Researcher: The binder covers an exposed strand edge, a tryptophan-bearing loop and the neighbouring sheet face of a bacterial DUF6504 domain-containing protein.

Target sequence: MTRLWTAGQEIRVQRDAHGKLLKFTWQGRTHPIQKVRQRWQVDADWWSEEGRVFREYFAVTTTDGLLCVLYFDFLDEQWYIAKCYD

Starting minibinder: GKAKMYVEIFEFEDDDGEPEVIIIMTIPKDVNIELFDDRDEMIEFLQKLAGKSVEEVKEILKKFGEKYNIEIEIN

Backbone model:
């Protein structure tokens, strides 16, 4: 039973040379990141290897007024947006 | 033993003097099987931590551990 927001939408994230998140592009729009408010890394094992959750989540604010949850999936090495608050 | 989950919480000040929180969670297989009916339920729990302060996260984890009789080790 899969919910749309738990599946995440693939995004592109730009970082500086030190690894700081600069901006992300979602649905054809680029959102400059103002601040990373929270980071959490999860390594949650599952009874199958395909079920493992190994991600780093970032709660960020943007200069255009969004609060978003992004994550990097270590298993497929892609960035996703999980949720965006108005 | 009891089922046990591991959490590390680090609190820093960024360059602007504002708090930045880093949380590292390790959830062993035997804990996940006891807690969640499916993977989507686990993911929903993990994402509910978004935007919470350190105090809020600790309170959520404490209540969670009490409800499910799980030891939460926070270092």
């Amino acid at each position: 039973m899969t919910r749309l927001w738990t599946a995440g939408q693939e995004i592109r994230v730009q970082r500086d040379a030190h690894g700081k998140l600069l901006k992300f592009t979602w649905q054809g729009r680029t959102h400059p990141i103002q601040k990373v408010r929270q980071r959490w890394q999860v390594d949650a094992d599952w009874w199958s290897e395909e079920g493992r959750v190994f991600r780093e989540y970032f709660a960020v604010t943007t200069t255009d007024g969004l609060l978003c949850v992004l994550y990097f999936d270590f298993l497929d090495e892609q960035w996703y947006i999980a949720k965006c608050y108005d | 033993g009891k089922a046990k989950m591991y959490v590390e919480i680090f609190e820093f000040e960024d360059d602007d003097g504002e708090p930045e929180v880093i949380i590292i969670m390790t959830i062993p297989k035997d804990v996940n099987i006891e807690l969640f009916d499916d993977r989507d339920e686990m993911i929903e729990f993990l994402q509910k931590l978004a935007g919470k302060s350190v105090e809020e996260v600790k309170e959520i984890l404490k209540k969670f551990g009490e409800k499910y009789n799980i030891e939460i080790e926070i270092n």

How do they meet?

Modeller: The binder's second strand pairs with target R39 to D45, while its helices lie against target W40, W46 and the sheet. All structures and binding outcomes here are computed predictions, not measurements.

Researcher: The first step makes binder substitutions I24T and M42A. Strand residue I24 grazes target Q41, and M42, in the second helix, rests against target A44, W46 and V53.

Modeller: Predicted affinity falls sharply, and no reliable complex emerges. Alanine probably leaves a hydrophobic gap, though I24T may also contribute.

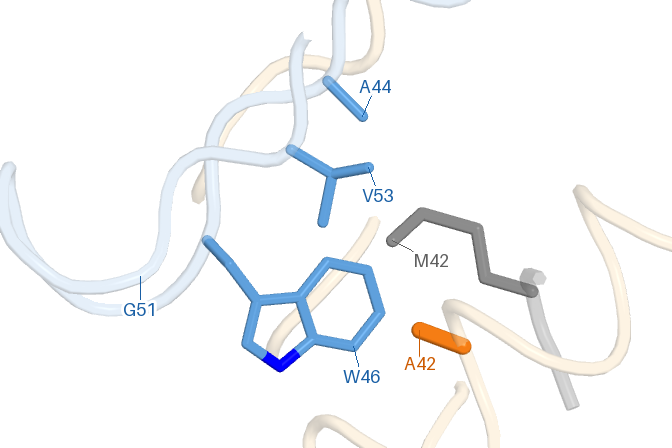
M42A beside target A44, W46 and V53, with the old side chain gray, the new one orange and target residues blue. Each close-up shows one of several predicted models, with close polar atoms joined by dashes; only those that persist from model to model count as bonds in the text.

Researcher: What about I43A with L46K, in that same helix? I43 touches target T6 and V53, while L46 touches target V42 and makes a backbone hydrogen bond to W40.

Modeller: This is a far poorer predicted binder, with no dependable placement. Shrinking one hydrophobic side chain and charging another could each be costly.

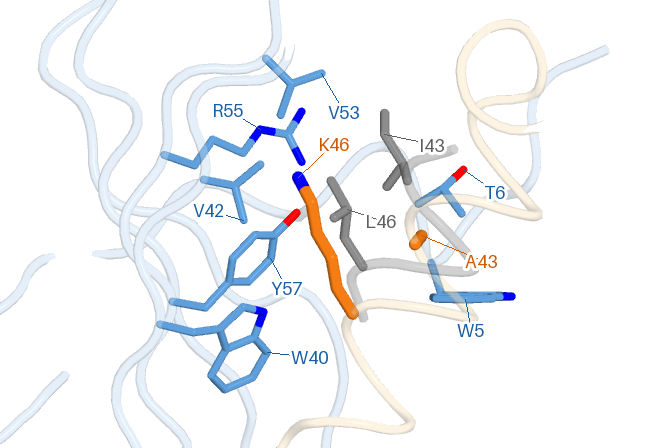
I43A and L46K, laid onto the earlier pose, near target T6, W40, V42 and V53.

Researcher: And L46F with A50P? A50, in the loop after the helix, touches target W40 and V69.

Modeller: Predicted affinity is lower. P50 adds target A59, but F46 only brushes W40, and both it and binder M25 lack the earlier contacts with target V42. The ring may fit poorly, or proline may strain the loop.

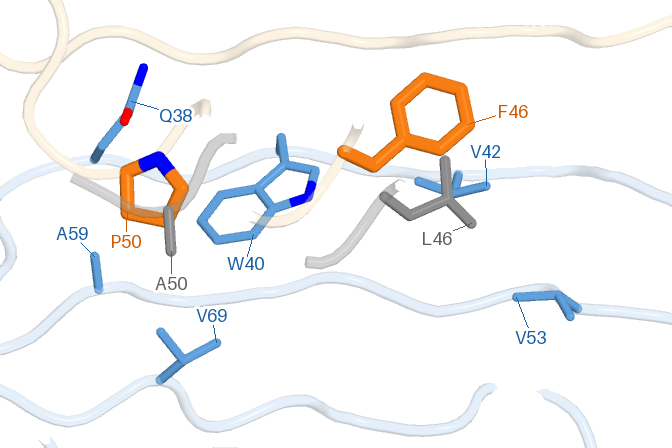
L46F and A50P near target W40, V42, A59 and V69.

Researcher: Next is N32A, in the first helix. N32 hydrogen-bonds to the backbone of target D45 and leans on W46.

Modeller: Predicted affinity rises, making this the baseline. A32 loses the hydrogen bond but keeps target W46, which binder I33 now touches too. Binder D40 and Q47 gain contacts with target T6 and K83 respectively. A small, helix-favoring residue may let the binder settle better.

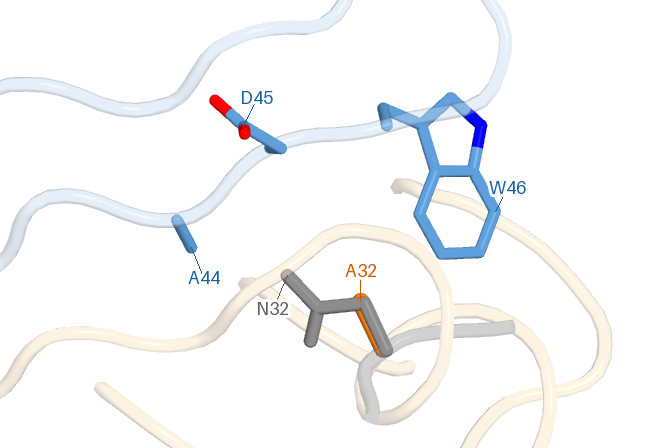
N32A beside target D45 and W46.

Researcher: How does R39K fare? Binder R39, in the second helix, touches target W46 and G51, hydrogen-bonds to that glycine's backbone, and sits near the like-charged R55.

Modeller: It is a poorer predicted binder. Lysine still touches both residues but loses the hydrogen bond, suggesting that arginine's reach and hydrogen-bonding group matter beyond its charge.

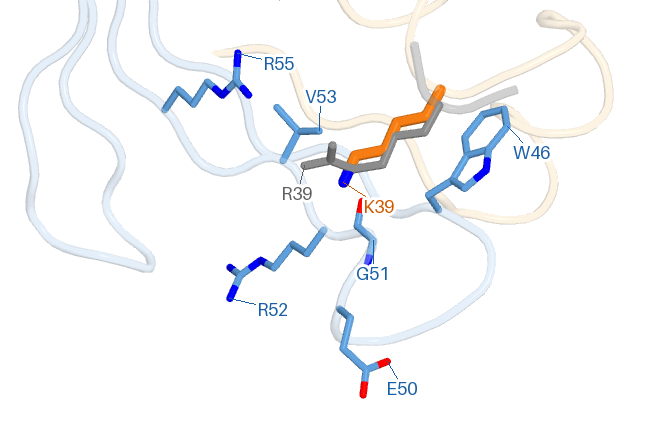
R39K near target W46, G51 and R55.

Researcher: Now G51M. This binder loop glycine only skims target Q38 and A59.

Modeller: Predicted affinity is about the same, so the baseline stays. Methionine reaches target L67, V69 and Y85, while binder Q47 loses its bond to target K83. Gains and losses may cancel.

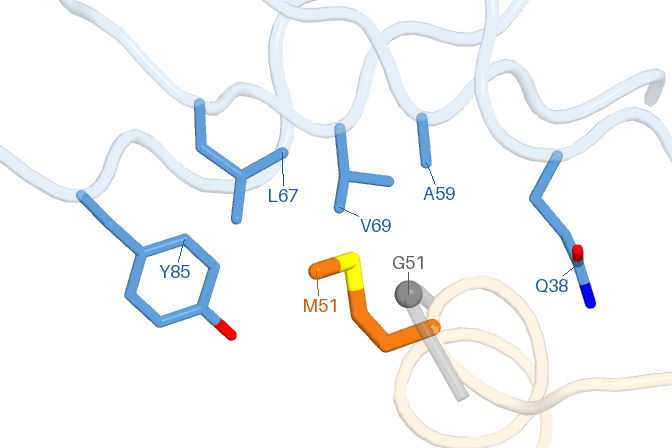
G51M near target L67, V69 and Y85.

Researcher: What of I23M with D38S? Strand residue I23 touches target W40 and pairs with the Q41 backbone. Loop residue D38 grazes target W46.

Modeller: There is no real change in predicted affinity, and neither is kept. M23 retains those contacts and adds a backbone bond to target R39, while S38 remains peripheral. Both replacements seem tolerated.

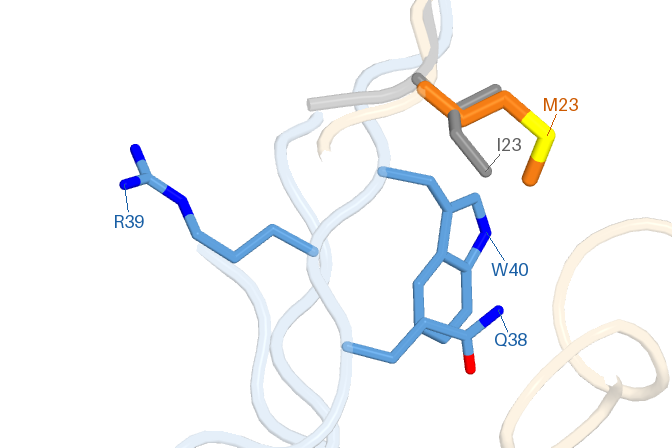
I23M beside target Q38, R39 and W40.

Researcher: Then L46Y with Q47L, in the second helix. L46 touches target V42. Q47 hydrogen-bonds to target R55 and Y57, and makes a backbone bond with K83.

Modeller: Predicted affinity falls steeply, and the binder cannot be placed reliably. Tyrosine may be too bulky, echoing the phenylalanine variant, but this step cannot separate that from losing glutamine's bonds.

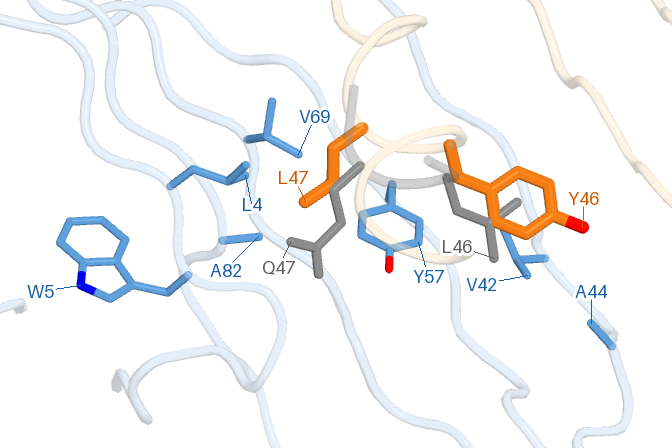
L46Y and Q47L near target L4, V42, Y57 and A82.

Researcher: How about M25I with G51A? M25 pairs with the backbone of target Q41 and D43, and binder G51 skims target Q38 and A59.

Modeller: Predicted affinity holds level, and the baseline stands. I25 keeps the pairing, as expected for bonds made by the main chain, and A51 makes only glancing contacts.

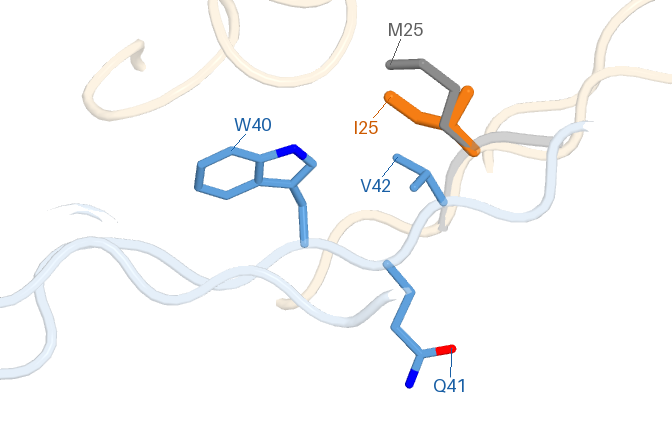
M25I beside target W40, Q41 and V42.

Researcher: And I24Q with D37E? I24 brushes target Q41, and loop residue D37 has no lasting target contact.

Modeller: Predicted affinity is essentially unchanged, and neither is adopted. Contacts stay as they were. Since position 24 accepts a polar residue, M42A looks the likelier cause of the first step's loss.

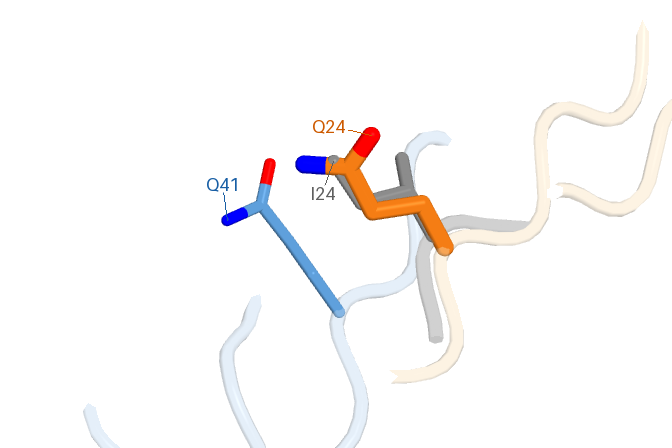
I24Q beside target Q41.

Researcher: What does I43N do alone? The isoleucine lies against target T6 and V53.

Modeller: Predicted affinity is much lower, with no trustworthy binding arrangement. Asparagine is similar in size but polar, and less suited to helices. Together with the alanine variant, this suggests the position needs hydrophobic bulk.

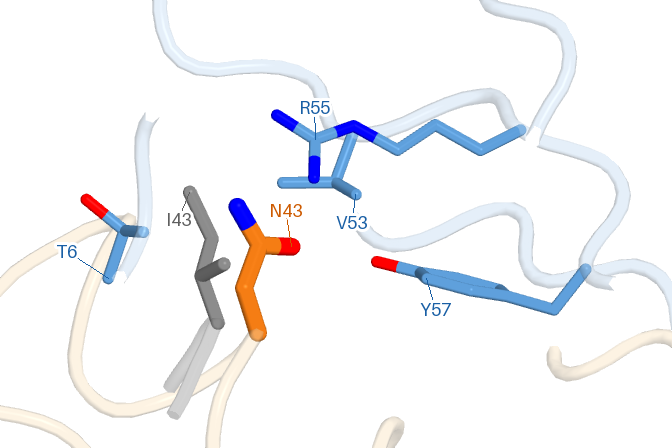
I43N, laid onto the earlier pose, near target T6 and V53.

Researcher: Now I23M with Q47L. I23 touches target W40, and Q47 bonds to target R55, Y57 and K83.

Modeller: The pair makes a better predicted binder and becomes the baseline. L47 nestles against target L4, Y57 and A82, keeping the K83 backbone bond, while M23 again bonds to target R39. I23M was neutral alongside D38S, so leucine filling a hydrophobic patch is the likelier cause. That also points to L46Y for the earlier loss.

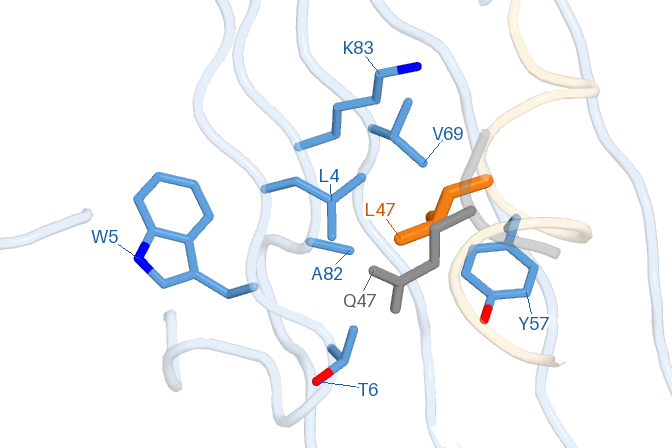
Q47L among target L4, Y57, A82 and K83.

Researcher: What follows from M25Y with A50Y? M25 touches target V42 alongside its strand pairing, and A50 touches target W40.

Modeller: Predicted affinity falls. Y25 adds target W40, and Y50 spreads over Q38, W40, A59, L67 and Y85. However, binder M23 loses target W40 and binder L47 loses its K83 bond. The rings may displace useful contacts.

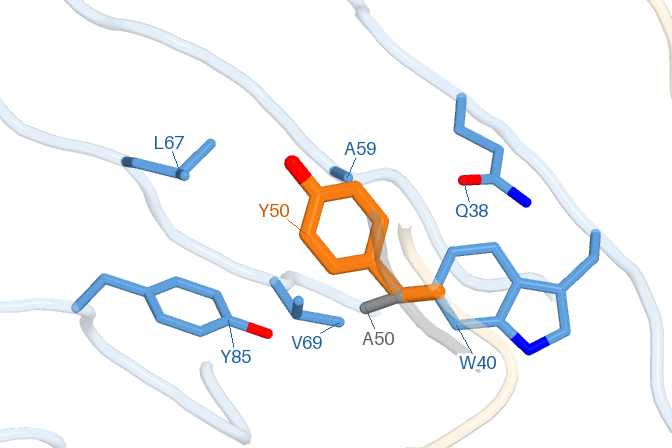
A50Y near target Q38, W40, A59, L67 and Y85.

Researcher: And M23F with A32L? M23 sits against target W40, and A32 against target W46.

Modeller: The result is a much poorer predicted binder. F23 adds target Q38 and L32 adds A44, but binder I27 loses its backbone bond to target D45. Extra bulk at either site may pry the strand pairing apart.

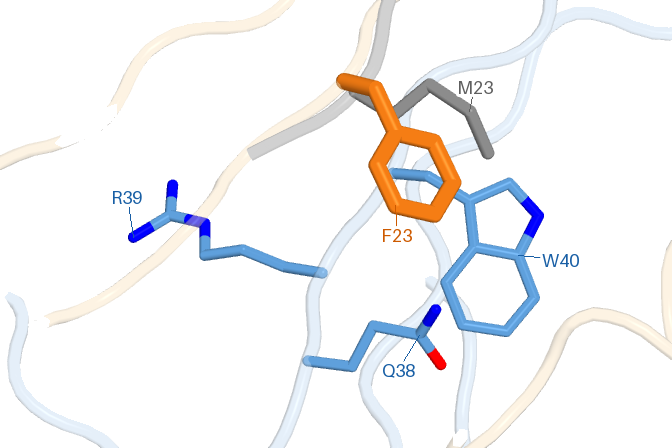
M23F beside target Q38, R39 and W40.

Researcher: Next come I22N and T26R, both on the pairing strand. I22 touches target R39, and T26 grazes target D43.

Modeller: Predicted affinity is higher, and both enter the baseline. R26 forms salt bridges with target D43 and D45 and hydrogen-bonds to the D43 backbone. N22 only brushes target R39, while binder V21 extends the pairing to target R37. Charge complementarity is a plausible reason, though neither substitution is tested alone.

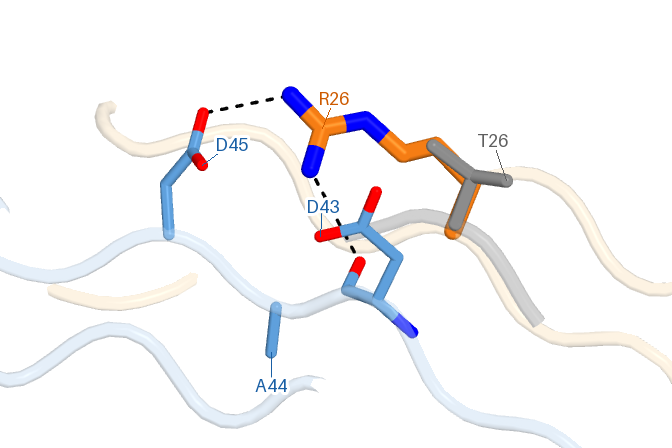
T26R beside target D43, A44 and D45.

Researcher: What about A32V with L49E? A32 touches target W46, and L49, ending the second helix, makes a backbone bond to target Q38.

Modeller: Predicted affinity falls a long way. V32 still touches target W46, but binder K29 loses it, and V21 loses its bond to target R37. E49 lies against target W40. Valine may disturb the helix, or glutamate may be poorly accommodated beside the aromatic ring.

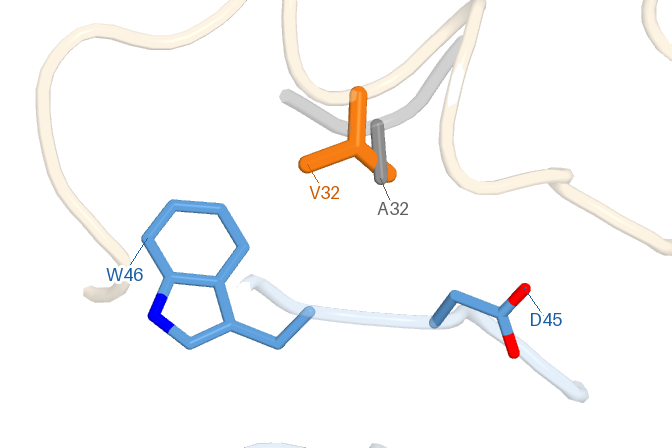
A32V beside target D45 and W46.

Researcher: Which design is best overall?

Modeller: The one carrying I22N, I23M, T26R, N32A and Q47L. Its predicted affinity is far higher than the start's, and its interface is modelled with confidence.

Final sequence: GKAKMYVEIFEFEDDDGEPEVNMIMRIPKDVAIELFDDRDEMIEFLLKLAGKSVEEVKEILKKFGEKYNIEIEIN

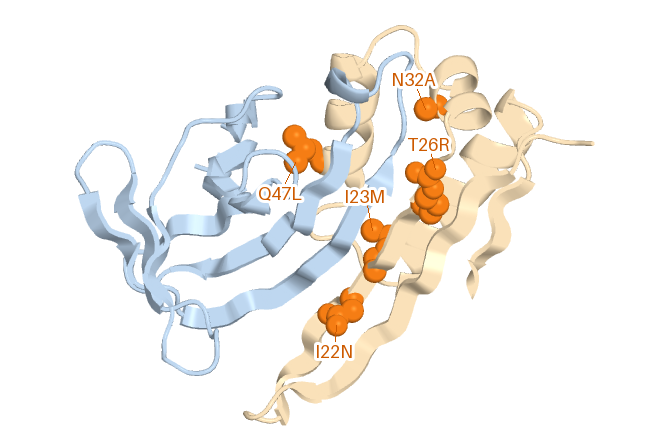
The final complex, with the target pale blue, the binder pale orange and side chains that differ from the start as orange spheres.

Researcher: So what does this target want from a binder?

Modeller: The predictions favor a strand whose positions 21, 23, 25 and 27 pair with target R37 to D45, with arginine at binder position 26 facing the target's two aspartates. Around target W46, they favor a small alanine at binder position 32 and arginine rather than lysine at 39. The second helix does best with aliphatic side chains: M42 and I43 over target V53, L46 against target V42, and L47 against target L4, Y57 and A82.

They disfavor a polar residue at binder position 43. With less certainty, because these substitutions come in pairs, they also disfavor shrinking 42, enlarging 32, charging 46 or 49, and placing rings at 23, 25, 46 or 50. Extra contacts alone do not ensure higher predicted affinity, especially when existing backbone bonds give way.